This is a nanobody design run against the phage tail protein from Desulfobacterales bacterium.

Target sequence: MAFTSTDLTNVEAAIVALATGSRKVEVSIVGKTITYSERLAGLEKLKILRSTIQTELDSTAYPLRTYAKQGGRGA

Starting nanobody, with residues numbered sequentially along each chain: QVQLQESGGGLVQAGGSLRLSCAVSGISSSELTVYWYRQAPGKQRELVAIILPSGKSGYADSAKGRFTISRDNTKNTVYLQMDNLKPEDTAVYYCNAERYLREYWGQGTQVTVSS

Predicted complex (target, then binder):
Amino acid sequence: MAFTSTDLTNVEAAIVALATGSRKVEVSIVGKTITYSERLAGLEKLKILRSTIQTELDSTAYPLRTYAKQGGRGA
Amino acid sequence: QVQLQESGGGLVQAGGSLRLSCAVSGISSSELTVYWYRQAPGKQRELVAIILPSGKSGYADSAKGRFTISRDNTKNTVYLQMDNLKPEDTAVYYCNAERYLREYWGQGTQVTVSS
């Protein structure tokens, strides 16, 4: 199952929470719960995850438009 | 080269307002996660507000309801609007930005709130 916009929202909420005072956060991504209990290390990992999800969502949106045109003779 | 330049700090009376600016050059600010940090004398640096490329924002408890972070893509600038300022808001304020694990810092701008 690919990342969704909900996964992006969840990761962004976790970044905000951990950055603004929480000592640990739990985030649900693609139906899996991940716990980040170290503020600085957790922020770095969440920033990487957010970037990965955003890149995948952007790529999916762009190829969907291109893909539909190329393969979309009625399909 | 990516550069951040803060401005808008100064001396203000308690209850007053200031708007800090973080001007971004070398990259579109819409690609950045931007943080405002502050550091008061003798204290550790603390996060005040964050704005993500998506536009989602968050605030430390000390800032909620009084501070607003925003982005103006036409000016490539991130703002921190600070209202109802208190003497405990006195600090050097820094903008910090991140993209693909690369970090950029501004020089800091002093905010002093007198009672």

The structures are computed rather than measured, and so are the outcomes: each effect reported here rests on how a structure prediction model scored the interface.

The first design carried one substitution, Y35->K, in CDR1 of the binder. It was computed to be favorable, a plain gain, and became the running best. The starting nanobody had no trustworthy predicted pose, so Y35's earlier role could not be read. In the new model, K35 sat near the target's K47. Two positive charges should repel, so the contacts do not explain the gain.

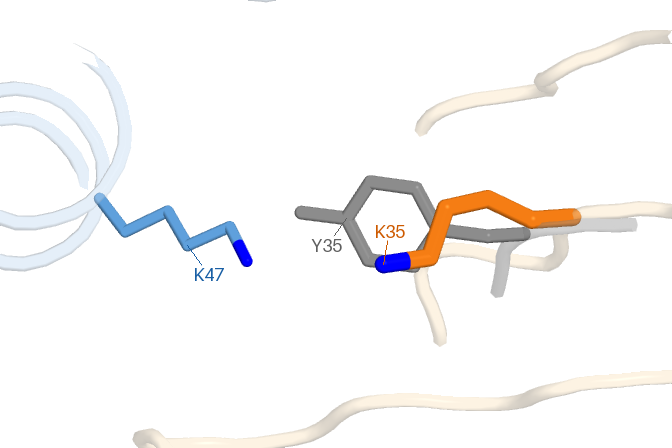
Binder substitution Y35->K beside target K47, with the old side chain gray, the new one orange and the target's residues blue. These views use one predicted model apiece and draw its polar contacts as dashes; the discussion ignores those that don't recur across predictions.

The second design combined L52->S/P53->G/G58->L, all in CDR2. In silico it underperformed the running best by a wide margin, so it was dropped. Before the change, the binder's L52 lay against E12 and V16 of the target, P53 against R50, and G58 only grazed V16 and T20. Afterwards the model gave no reliable pose. Serine is small and polar, so losing L52's greasy surface probably hurt, though the three changes cannot be separated.

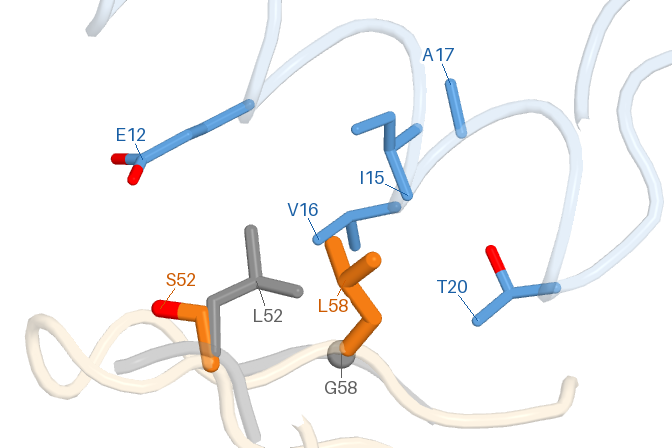
Binder substitutions L52->S and G58->L, laid onto the earlier design's pose, near target E12, I15, V16, A17 and T20.

The third design changed CDR2 at three places, I50->L/L52->F/K56->V. A large predicted gain followed, and it became the running best. L50 kept the binder's contact with target V16. F52 still covered E12 and now reached I15 and R50, while V56 exchanged K56's contacts with E12, A13 and V16 for T9 and E12. In CDR3, Y100 gained T55 and a hydrogen bond to D58, and L101 gained K47. Two lesser contacts, L47 to T20 and P53 to R50, fell away. A larger aromatic side chain at 52 plausibly filled more of the surface, but credit belongs to the trio.

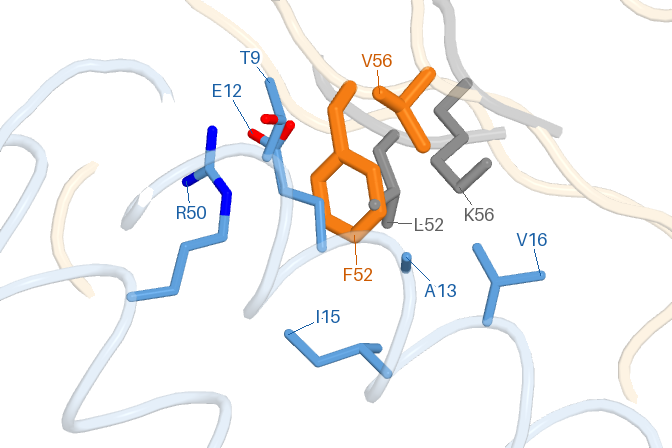
Binder substitutions L52->F and K56->V near target T9, E12, A13, I15, V16 and R50.

The fourth design joined P53->F in CDR2 to E98->K/L101->E in CDR3. It was computed to be strongly unfavorable, and the running best stood. E98 had formed a salt bridge with the target's K47, and L101 had rested on K47, I48 and S51; P53 had only brushed R50. No dependable pose came back. Lysine at 98 would set positive against positive, a likely part of the loss.

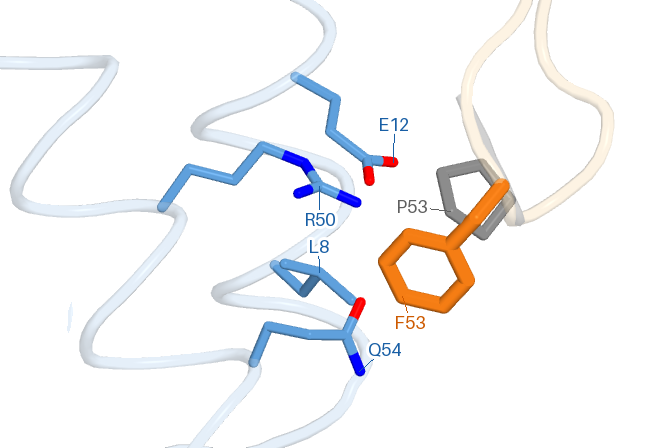
Binder substitution P53->F, laid onto the earlier design's pose, near target L8, E12, R50 and Q54.

The fifth design paired F52->S/S54->M in CDR2 with L101->Y in CDR3. The result was a large predicted loss, and nothing was carried forward. F52 had covered target E12, I15 and R50, S54 had hydrogen-bonded to E12, and L101 had lain on K47, I48 and S51. The new pose could not be trusted. Serine offers far less surface than phenylalanine, and methionine cannot replace serine's hydroxyl; either may have contributed.

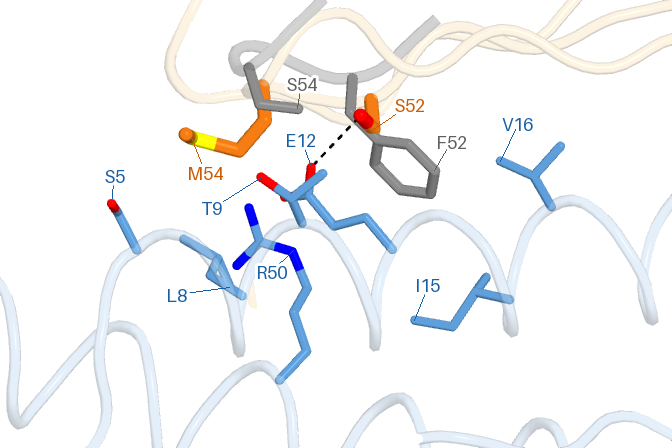
Binder substitutions F52->S and S54->M near target S5, L8, T9, E12, I15, V16 and R50.

The sixth design brought together F52->L/V56->L in CDR2 and Y100->N in CDR3. It underperformed in silico, a plain loss, so the running best was kept. L52 touched target E12 and V16 but gave up I15 and R50, and L56 moved from T9 and E12 to E12, A13 and V16. N100 hydrogen-bonded to S51, where Y100 had met Q54, T55 and D58. The whole pose shifted, with L50 moving from V16 to A19 and E103 losing its salt bridge to K47. Losing the aromatic ring at 52 may have loosened the fit, but this bundle could not show it.

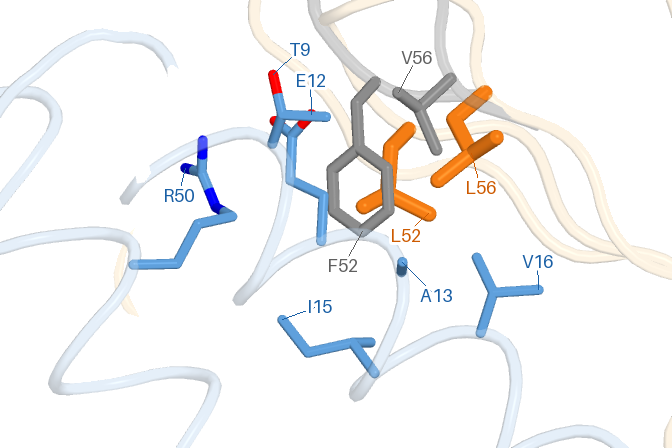
Binder substitutions F52->L and V56->L near target T9, E12, A13, I15, V16 and R50.

The seventh design made F52->L alone, in CDR2. On its own, it was computed to be far worse than the running best, which stayed in place. L52 kept only E12 of the three target residues that F52 had covered. The pose moved: L50 left V16 for A19, V56 lost T9 and Y100 lost T55, while L47 gained T20 and P53 gained R50. Here the loss belongs to one substitution, and the likeliest reason is that leucine is smaller and lacks the ring.

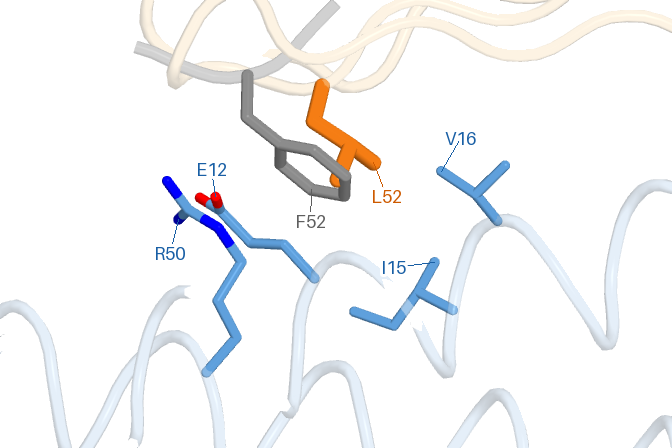
Binder substitution F52->L near target E12, I15, V16 and R50.

The eighth design held three CDR2 changes, F52->V/S54->N/Y59->F. A large predicted loss ruled it out. F52 had its usual three target partners, S54 its hydrogen bond to E12, and Y59 only a faint touch on T20. None of this could be traced afterwards, because the pose was unreliable. Valine is smaller still than leucine, which fits the previous result, though the other two changes may have mattered.

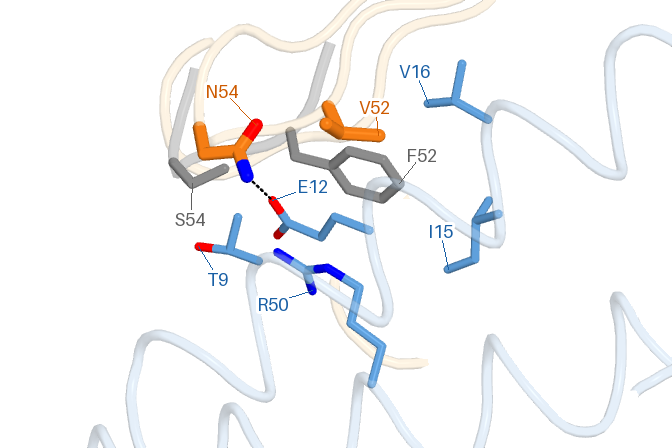
Binder substitutions F52->V and S54->N near target T9, E12, I15, V16 and R50.

The ninth design combined L50->M in CDR2 with Y100->F/L101->I in CDR3. It was predicted to be level with the running best, which was retained. M50 still lay against target V16. F100 only skimmed S51 and T55, without Y100's hydrogen bond to D58, and I101 held no steady contact in place of L101's hold on K47, I48 and S51. The salt bridge from E103 to K47 also went. So many lost contacts at no net cost suggest that some of them counted for little, or that the changes offset one another.

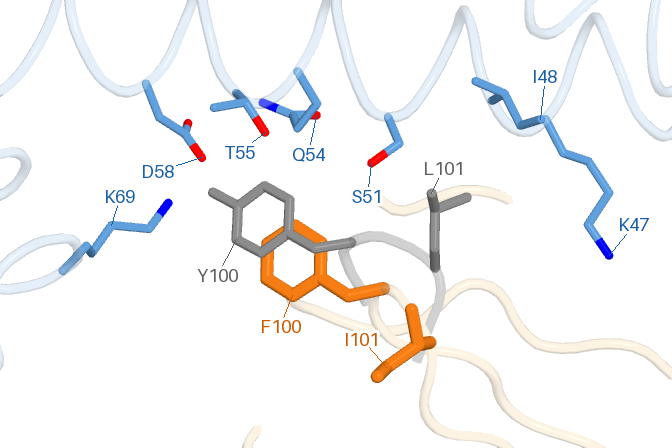
Binder substitutions Y100->F and L101->I near target K47, I48, S51, Q54, T55, D58 and K69.

The tenth design put F52->Y/S57->T/G58->S into CDR2. It underperformed by a large margin in silico and was set aside. F52 had been the main contact of the three; S57 and G58 had merely grazed the target's V16. No credible pose remained. Tyrosine keeps the ring but adds a polar hydroxyl, which may sit poorly where F52 lay, though its neighbors could share the blame.

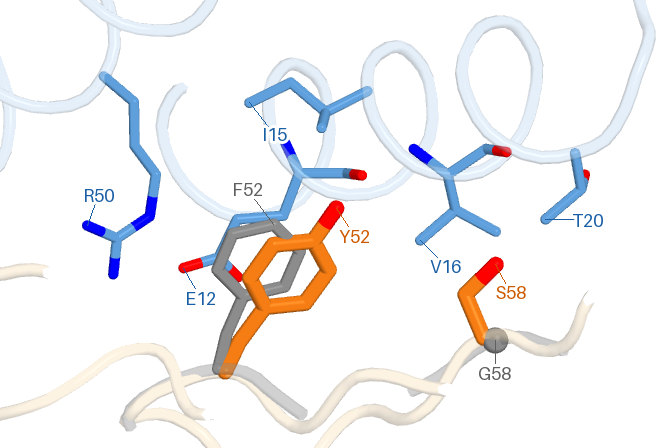
Binder substitutions F52->Y and G58->S, laid onto the earlier design's pose, near target E12, I15, V16, T20 and R50.

The eleventh design spanned two loops, with K35->Y in CDR1 and Y100->H/E103->Q in CDR3. This was a plain predicted gain, and it became the running best. K35 had made no steady contact, whereas Y35, the starting residue restored, hydrogen-bonded to the target's K47. H100 hydrogen-bonded to S51 and stayed on Q54, giving up T55 and D58. Q103 kept only a light touch on K47 in place of E103's salt bridge. Removing a positive charge near K47 may have helped, but the three were not tested apart.

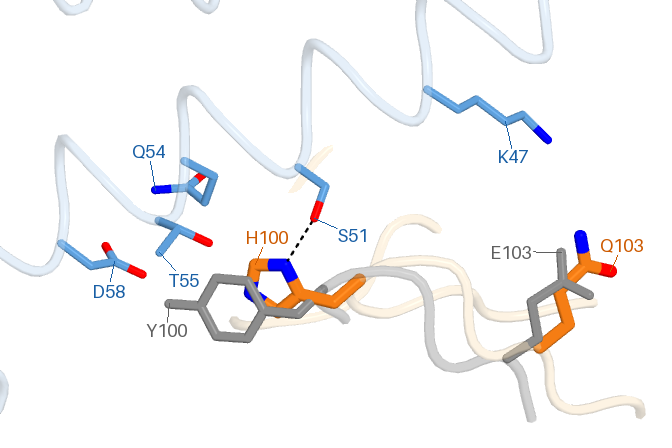
Binder substitutions Y100->H and E103->Q near target K47, S51, Q54, T55 and D58.

The twelfth design tested H100->L alone, in CDR3. Its predicted effect was neutral, so the running best was unchanged. H100's hydrogen bond to target S51 and its contact with Q54 gave way to faint touches on S51 and T55. The hydrogen bond therefore seems to have added little to the predicted strength of binding.

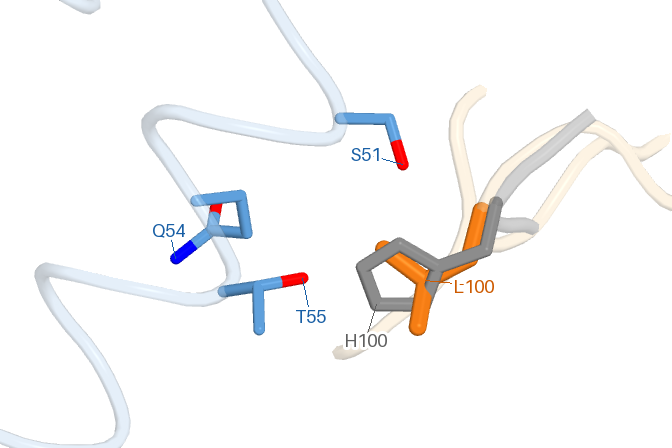
Binder substitution H100->L near target S51, Q54 and T55.

The thirteenth design set F52->Y/P53->W in CDR2 beside E98->Y in CDR3. It was computed to be highly unfavorable and was not kept. E98 had both lain against target K47 and bridged its charge, F52 had covered E12, I15 and R50, and P53 had scarcely met R50. The model lost a convincing pose. Tyrosine carries no negative charge to offer K47, a probable weakness among three possible ones.

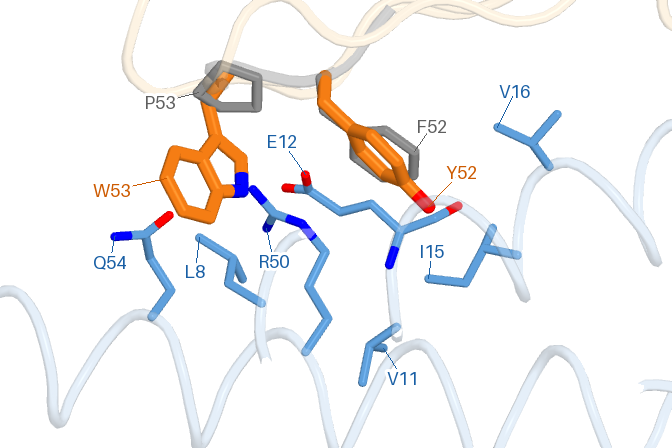
Binder substitutions F52->Y and P53->W, laid onto the earlier design's pose, near target L8, V11, E12, I15, V16, R50 and Q54.

The fourteenth design made V56->R alone, in CDR2. A large predicted loss followed, and the running best held. R56 still met target E12 but lost T9, even as F52 gained V16 and P53 gained R50. Opposite charges on R56 and E12 might have been expected to help; evidently they did not make up for losing a compact, nonpolar side chain.

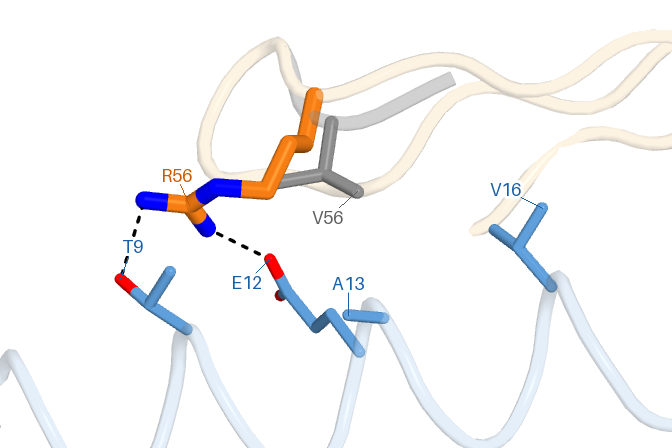
Binder substitution V56->R near target T9, E12, A13 and V16.

The fifteenth design gathered F52->Y/V56->R/G58->L in CDR2. In silico it fell far short of the running best and was discarded. F52 and V56 had together covered target T9, E12, I15 and R50, with G58 just touching V16 and T20. No pose could be relied on afterwards. V56->R was already costly alone, so it probably contributed here; the shares of the other two remain unknown.

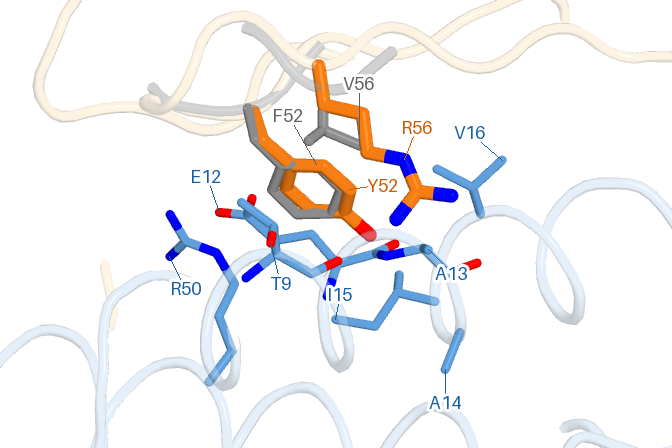
Binder substitutions F52->Y and V56->R, laid onto the earlier design's pose, near target T9, E12, A13, A14, I15, V16 and R50.

The sixteenth design swapped L50->F/F52->L in CDR2 and added L101->I in CDR3. The prediction was a large loss, and the running best remained. L50 had lain on target V16, F52 on E12, I15 and R50, and L101 on K47 and I48. The new pose was not dependable. Moving the ring from 52 to 50 did not preserve the fit, and F52->L alone had already been costly.

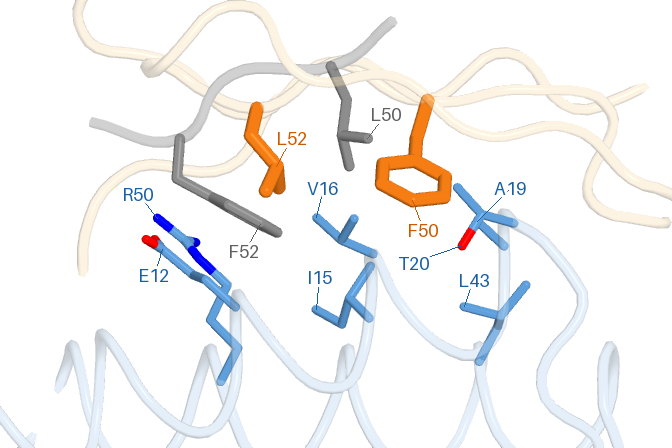
Binder substitutions L50->F and F52->L near target E12, I15, V16, A19, T20, L43 and R50.

The seventeenth design altered three neighbors in CDR2, F52->M/P53->Q/S54->R. It was computed to be far worse, and was not carried forward. Yet M52 touched target E12, I15 and V16, Q53 hydrogen-bonded to R50, and R54 reached L8, E12 and T9. V56 traded T9 for V16. The contacts do not explain the loss; a longer list of them did not mean stronger predicted binding.

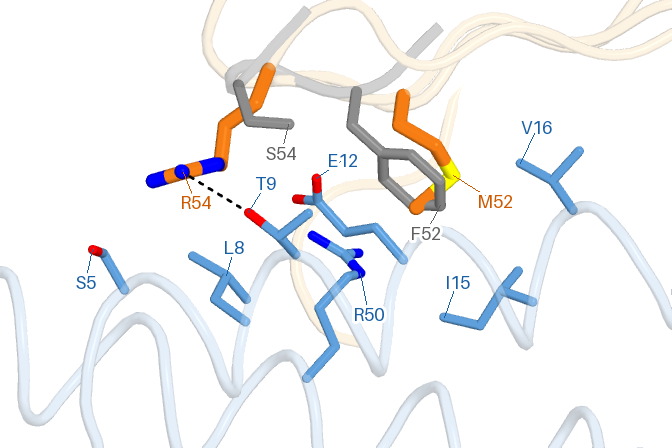
Binder substitutions F52->M and S54->R near target S5, L8, T9, E12, I15, V16 and R50.

The overall best was the eleventh design, with Y35, L50, F52, V56, H100 and Q103. It was predicted to be far better than the start, with moderate confidence in its interface.

Final nanobody: QVQLQESGGGLVQAGGSLRLSCAVSGISSSELTVYWYRQAPGKQRELVALIFPSGVSGYADSAKGRFTISRDNTKNTVYLQMDNLKPEDTAVYYCNAERHLRQYWGQGTQVTVSS

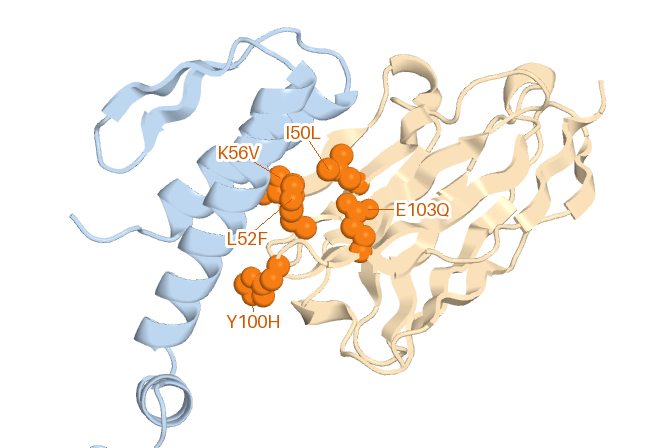
The whole final complex, with the target pale blue, the binder pale orange, and the side chains that differ from the start shown as orange spheres.

For this target, the predictions favor a binder whose CDR2 covers the helix surface around E12, I15, V16 and R50. Position 52 carried the clearest lesson: it wants phenylalanine. Leucine alone was costly, and serine, valine, tyrosine and methionine all failed in company. Position 56 favors a small nonpolar side chain such as valine, and arginine there is best avoided. Position 50 suits leucine, with methionine apparently tolerated; phenylalanine failed, but only within a bundle.

Around the target's K47, the predictions favor keeping a negative charge at 98, since both bundles that removed it failed. Tyrosine at 35 fits the best design, although lysine there had helped earlier. Leucine at 101 is the safer choice: glutamate and tyrosine appeared only in failed bundles, and isoleucine gave mixed results. Position 100 looks permissive, as histidine and leucine scored alike.

Proline at 53, serine at 54 and glycine at 58 are also best left alone, more cautiously, because every change there came with others and every such bundle was predicted to lose heavily.